Researcher: The surface this nanobody covers is a mostly helical face of a helicase-associated domain-containing protein from Flavobacteriaceae.

The target sequence is: MIHPQIKKSFLWSHFDFTNPQHRYVLSLAMQFGWSKIHPITGKQVADLGALDKWLKGKSKIGQSPVLKPLMEMTPTETSRIIVALENMVAKKHEA

The starting nanobody is: EVQLLESGGGEVQPGGSLRLSCAASGFTSDINIMHWYRQAPGKQREWVSTIFMSGVTSYASSVKGRFTISRDNAKNTLYLQMSSLRAEDTAVYYCAKFSFSSNSPPSYDYWGQGTLVTVKP

Here is the predicted structure of the unmutated complex.
Amino acid sequence: MIHPQIKKSFLWSHFDFTNPQHRYVLSLAMQFGWSKIHPITGKQVADLGALDKWLKGKSKIGQSPVLKPLMEMTPTETSRIIVALENMVAKKHEA
Amino acid sequence: EVQLLESGGGEVQPGGSLRLSCAASGFTSDINIMHWYRQAPGKQREWVSTIFMSGVTSYASSVKGRFTISRDNAKNTLYLQMSSLRAEDTAVYYCAKFSFSSNSPPSYDYWGQGTLVTVKP
């Protein structure tokens, strides 16, 4: 029997906490304003839903130059999205 | 524990130059975005400049062309070279960094205690 709700939406923003590039991606997302209050710790954390939409090309404010899950990116591909996010944060500061 | 210590502030004549330093200690291999902010008496803290890990830089319009942010990774030190200083640049200058580590939730900016820059009228 197939459960119709067993297949969940896959977040492309799932990350490897031990990967320094992934941590930098999360810090850039937060500096851009993709942050929320963690319901348990009460601290600001990255908004993985906003990052997911951007990685999937579904964000209204722009899209990732590499359209694939963060966990599947090579280091070079991750560097490309890092530069894109850096430019977004820089433009937000200057606005 | 992360510590930021600003130095290099002082009194200067209009048109003069100063170089501010921010020594960072207590962090390990975490990737960082580093900033300069300033606060004039009676005013809110104002963003001045940012340097990203890649070397991309960004500046507030009020300082662009006069201030240069830089970093020496070997010394874990952030700099702000200020030139063509004006009376309106008088403020306490703070460095700040955003850091993410495996031992804490990502989110915290760290701030130094500040260094005073006074541009004489």

How do they meet?

Modeller: The binder's CDR1 and CDR3 lie along the target's R23 to Q31 stretch, while CDR2 reaches across to E86 through E94. Numbering is sequential along each chain, not an antibody scheme. Every structure and change in binding here is computed, not measured.

Researcher: Would S29D+F52R hurt the binder's grip on the target?

Modeller: Yes, it is predicted to weaken binding. Binder S29 has no stable contact, but F52 rests against target L28, E86, V89 and A90. The variant cannot be placed reliably. A charge probably suits that largely nonpolar patch poorly, though S29D may contribute.

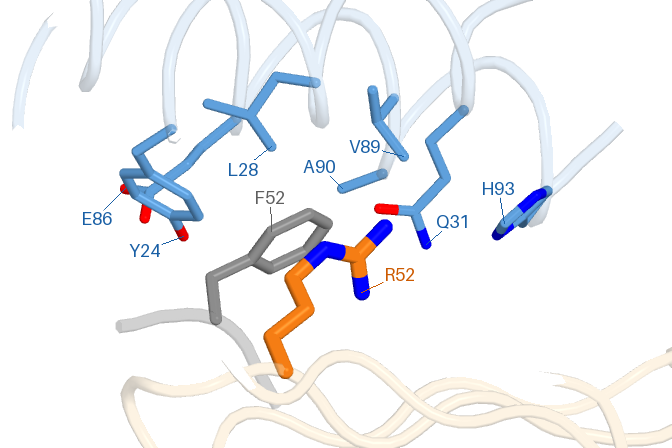
F52R near target L28, E86, V89 and A90, with the old side chain gray, the new one orange and target residues blue. Here and below, any dashes link polar atoms that lie close in one sampled model; the text goes by what most predictions agree on, which may be fewer bonds.

Researcher: Which direction does affinity move with S58K+S107Y?

Modeller: Downward, in the prediction. Binder S58 sits against target A90 and E94 and hydrogen-bonds to both, while S107 grazes target M30. No dependable pose emerges. Both replacements are larger, so crowding is plausible at either site.

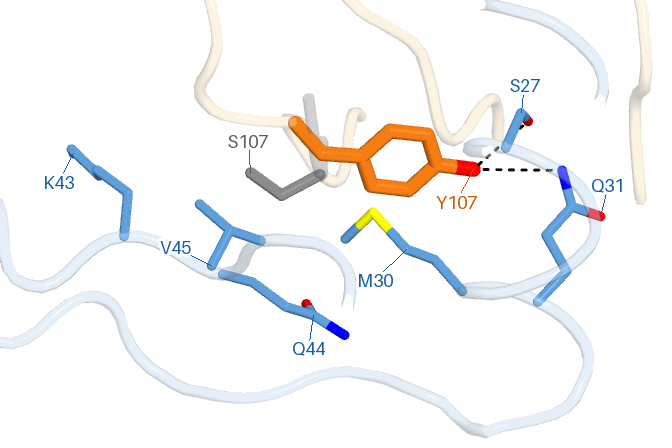
S107Y with target S27, M30, Q31 and V45.

Researcher: Is complex formation favoured or disfavoured by D30G+S107D?

Modeller: Neither; predicted binding is about the same, so the starting design remains the current lead. Binder D30's salt bridge to target R23 disappears, as does S107's light touch on M30. The pose shifts, trading several contacts, which may mask the loss, but the salt bridge looks dispensable.

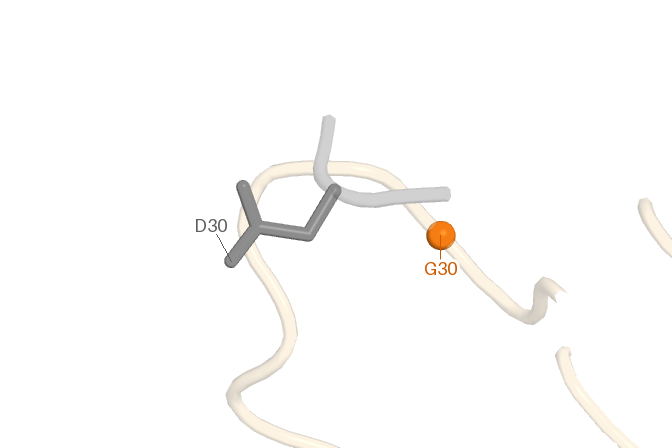
D30G, with the old binder laid onto the new pose.

Researcher: Would F100V loosen the grip?

Modeller: Yes, weaker binding is expected. Binder F100 lies against target F17 and R23, and with valine the complex has no clear arrangement. A short, branched side chain probably cannot cover what the ring does.

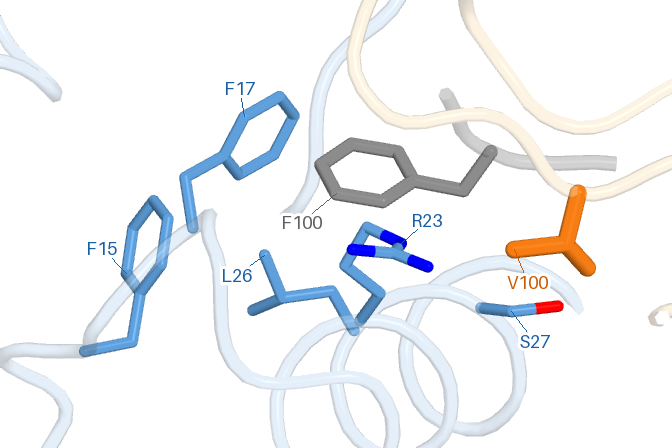
F100V with target F15, F17, R23, L26 and S27.

Researcher: Where does affinity go with S104L?

Modeller: It is predicted to stay put, and serine is retained. Binder S104 only brushes target F17, and leucine finds no lasting partner for its added hydrophobic surface.

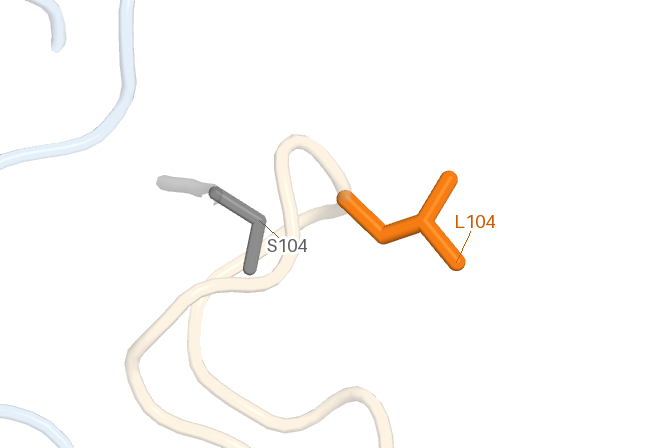
S104L, with the old binder superimposed on the new pose.

Researcher: Does Y59K favour or disfavour the complex?

Modeller: It disfavours it in the model. Binder Y59 hardly reaches target E94, yet lysine, despite its complementary charge, leaves the pose uncertain. The contacts do not explain this.

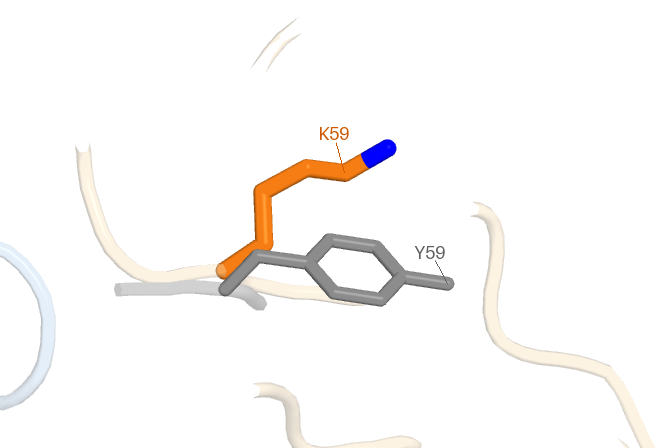
Y59K on the binder.

Researcher: Would S58A hurt binding?

Modeller: No, it is predicted to improve it, and this becomes the current lead. Alanine gives up serine's hydrogen bonds to target E94 and the A90 backbone but still nestles against both residues. Those bonds may not repay the cost of stripping water from the hydroxyl.

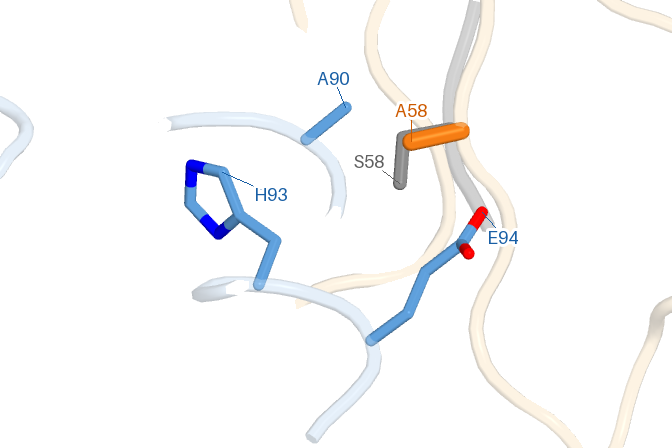
S58A with target A90, H93 and E94.

Researcher: Which way does A58N move affinity?

Modeller: Sharply downward, by prediction, so alanine stays. Its fit against target A90 and E94 gives way to an unresolved pose. Together with the earlier lysine variant, this suggests room for only a small side chain.

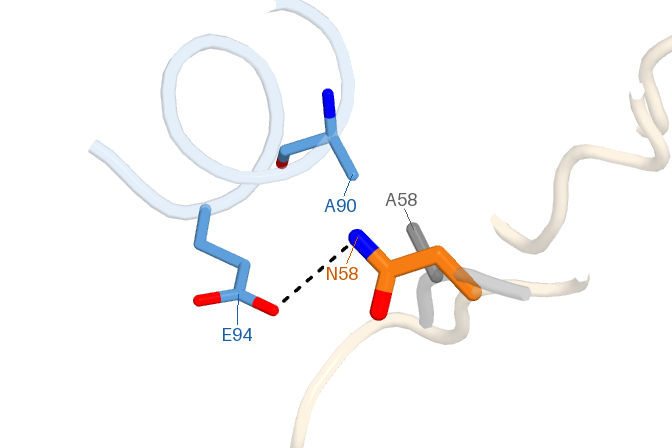
A58N with target A90 and E94.

Researcher: Is the complex favoured by S54K+F100V?

Modeller: No, it is computed to be disfavoured, with no trustworthy placement. Binder S54 hydrogen-bonds to target E86 through both backbone and side chain, and F100 leans on target R23. F100V was already unfavourable alone, so the cost of losing the hydroxyl is unclear.

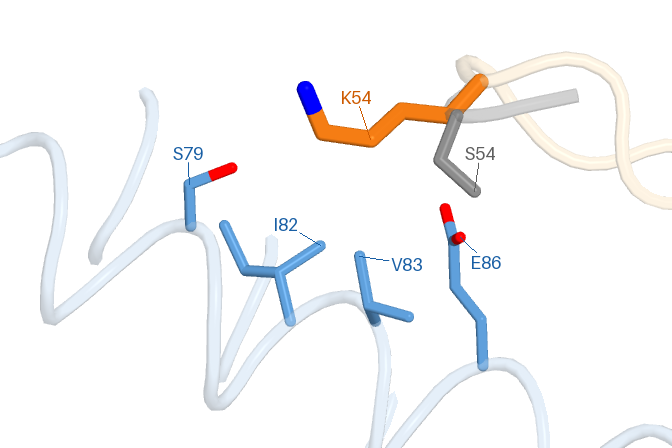
S54K with target I82, V83 and E86.

Researcher: Would D30Y+S107L weaken the hold?

Modeller: No, the model has it strengthening, and both join the current lead. Neither old residue has a steady contact at this stage. Binder Y30 just reaches target P20, and L107 has no consistent partner. The pose shifts, bringing binder V56 against target N87 while two other contacts lapse. That does not clearly explain the gain, and neither substitution can take sole credit.

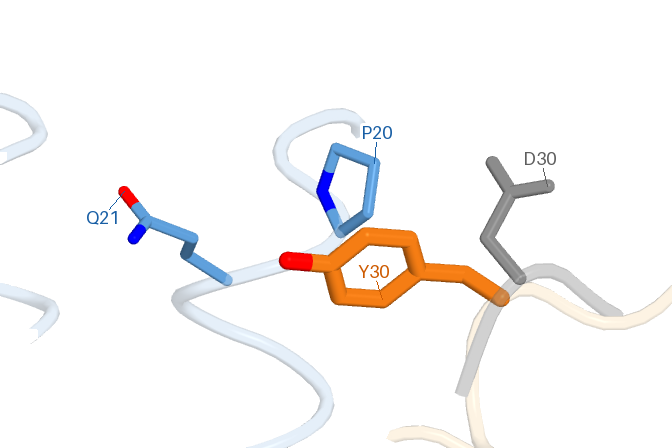
D30Y with target P20 and Q21.

Researcher: Which direction does affinity take with P105L+P106T?

Modeller: Strongly upward in the prediction, making this the current lead. Binder P105 lay against target M30; L105 instead meets F15 and forms a backbone-to-backbone hydrogen bond with A46, in a target strand. Binder P106 had no steady contact, while T106 skims target M30, Q44 and V45. As the pose shifts, binder H35 also hydrogen-bonds to target Q31, and F100 reaches target F15. Proline lacks a backbone NH and restricts the chain, so replacing the pair plausibly frees the loop to meet the strand.

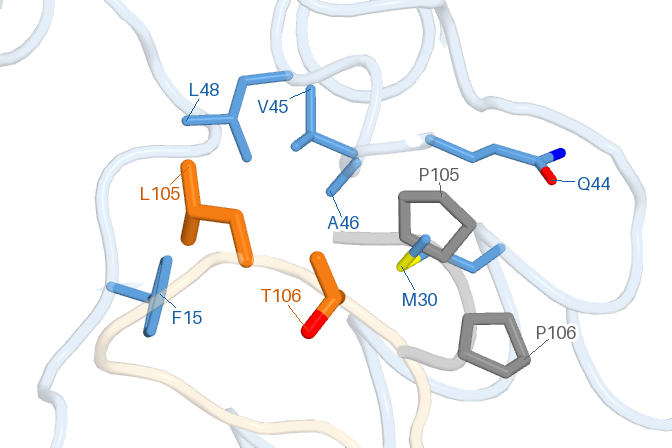
P105L+P106T with target F15, M30, V45 and A46, the old binder laid onto the new pose.

Researcher: Is complex formation favoured or disfavoured by S102N+S104G?

Modeller: Heavily disfavoured, as modelled. Binder S102 fits against target F15 and F17, whereas asparagine only grazes F17 and R23. Position 104 trades a faint touch on target V45 for faint ones on F15 and L26. Binder L105 loses its bond to A46, and L107 its contact with target S27. Extra bulk at 102 or flexibility at 104 may unsettle the loop.

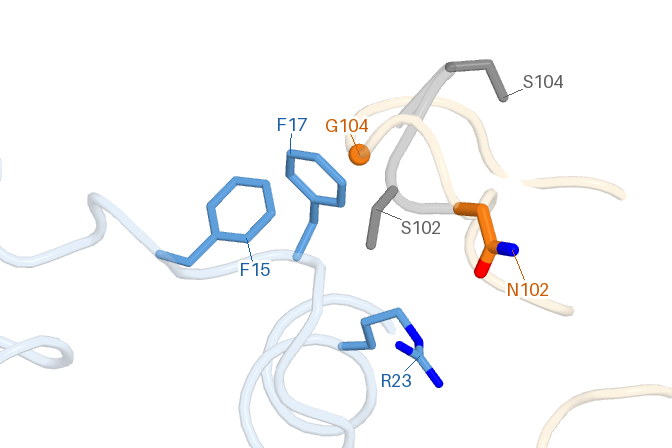
S102N+S104G with target F15, F17 and R23.

Researcher: Would F52L+F100P hurt the grip?

Modeller: Yes, a large loss is predicted, and no reliable pose remains. Binder F52 covers the patch around target L28, and F100 by now spans target F15, R23, L26, S27 and M30. Removing both rings probably strips two anchors, and proline may also distort CDR3.

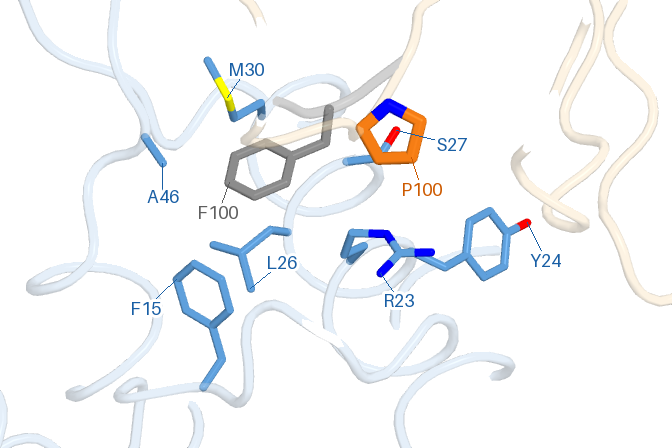
F100P laid onto the earlier design's pose, with target F15, R23, L26, S27 and M30.

Researcher: Where does Y30G+T106P take affinity?

Modeller: Far downward, according to the model. Glycine loses Y30's packing against target P20. Binder P106 swaps threonine's light contacts for one with target K43, but the L105 bond to target A46 vanishes, along with F100's contact with F15 and S102's with F17. This fits a need for a particular loop shape, though Y30G may share the blame.

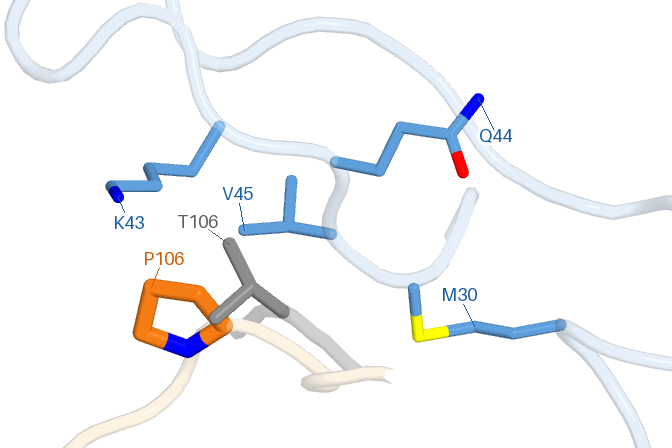
T106P with target M30, K43, Q44 and V45.

Researcher: Does F52L alone favour the complex?

Modeller: No, it is predicted to disfavour it greatly. Leucine keeps target E86 but loses L28, V89 and A90, and new contacts from binder I33 and L107 do not compensate. Hydrophobicity alone seems insufficient without the ring's breadth.

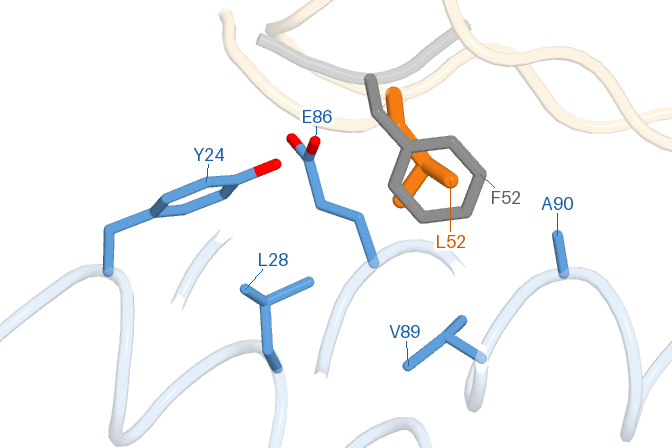
F52L with target L28, E86, V89 and A90.

Researcher: Would V56I hurt binding?

Modeller: No, it is expected to improve it, and it is kept. Binder V56 brushes target N87, while isoleucine lightly touches V83, E86 and N87. The extra carbon may fill a little space along the helix, though such faint contacts make that tentative.

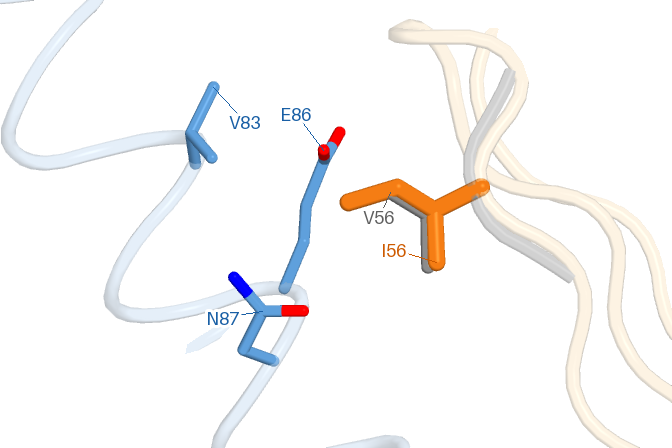
V56I with target V83, E86 and N87.

Researcher: Which design is best overall?

Modeller: The one carrying D30Y+V56I+S58A+P105L+P106T+S107L. It is predicted to bind far better than the start, with a confidently modelled interface.

Its sequence is: EVQLLESGGGEVQPGGSLRLSCAASGFTSYINIMHWYRQAPGKQREWVSTIFMSGITAYASSVKGRFTISRDNAKNTLYLQMSSLRAEDTAVYYCAKFSFSSNSLTLYDYWGQGTLVTVKP

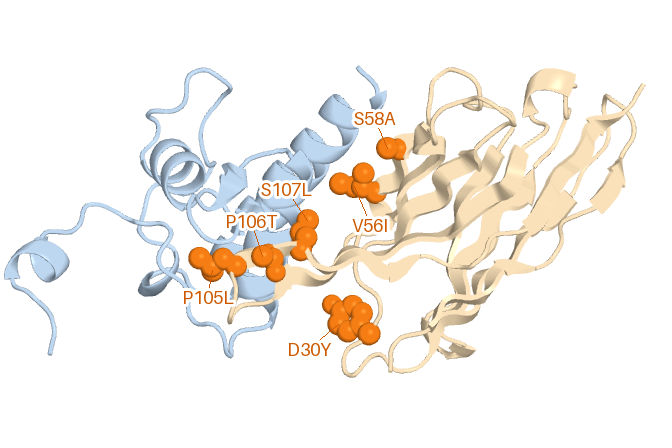
The whole final complex, target pale blue and binder pale orange, with side chains that differ from the start as orange spheres.

Researcher: What does this target want from a binder?

Modeller: The predictions favour two aromatic anchors: binder F52 on target L28, E86, V89 and A90, and binder F100 between target F15 and the R23 to M30 helical stretch. Around them, binder S54 and H35 hydrogen-bond to target E86 and Q31 respectively, and framework W47 covers target H93 and E94. Small, nonpolar alanine suits binder position 58, and isoleucine suits 56.

In CDR3, they favour a loop whose backbone can bond to target A46, with S102, S104, L105 and T106. Binder Y30 and L107 are supported only as a pair. They argue against replacing either anchor ring, enlarging position 58 or putting lysine at 59, and for caution with proline or glycine where CDR3 meets the target strand.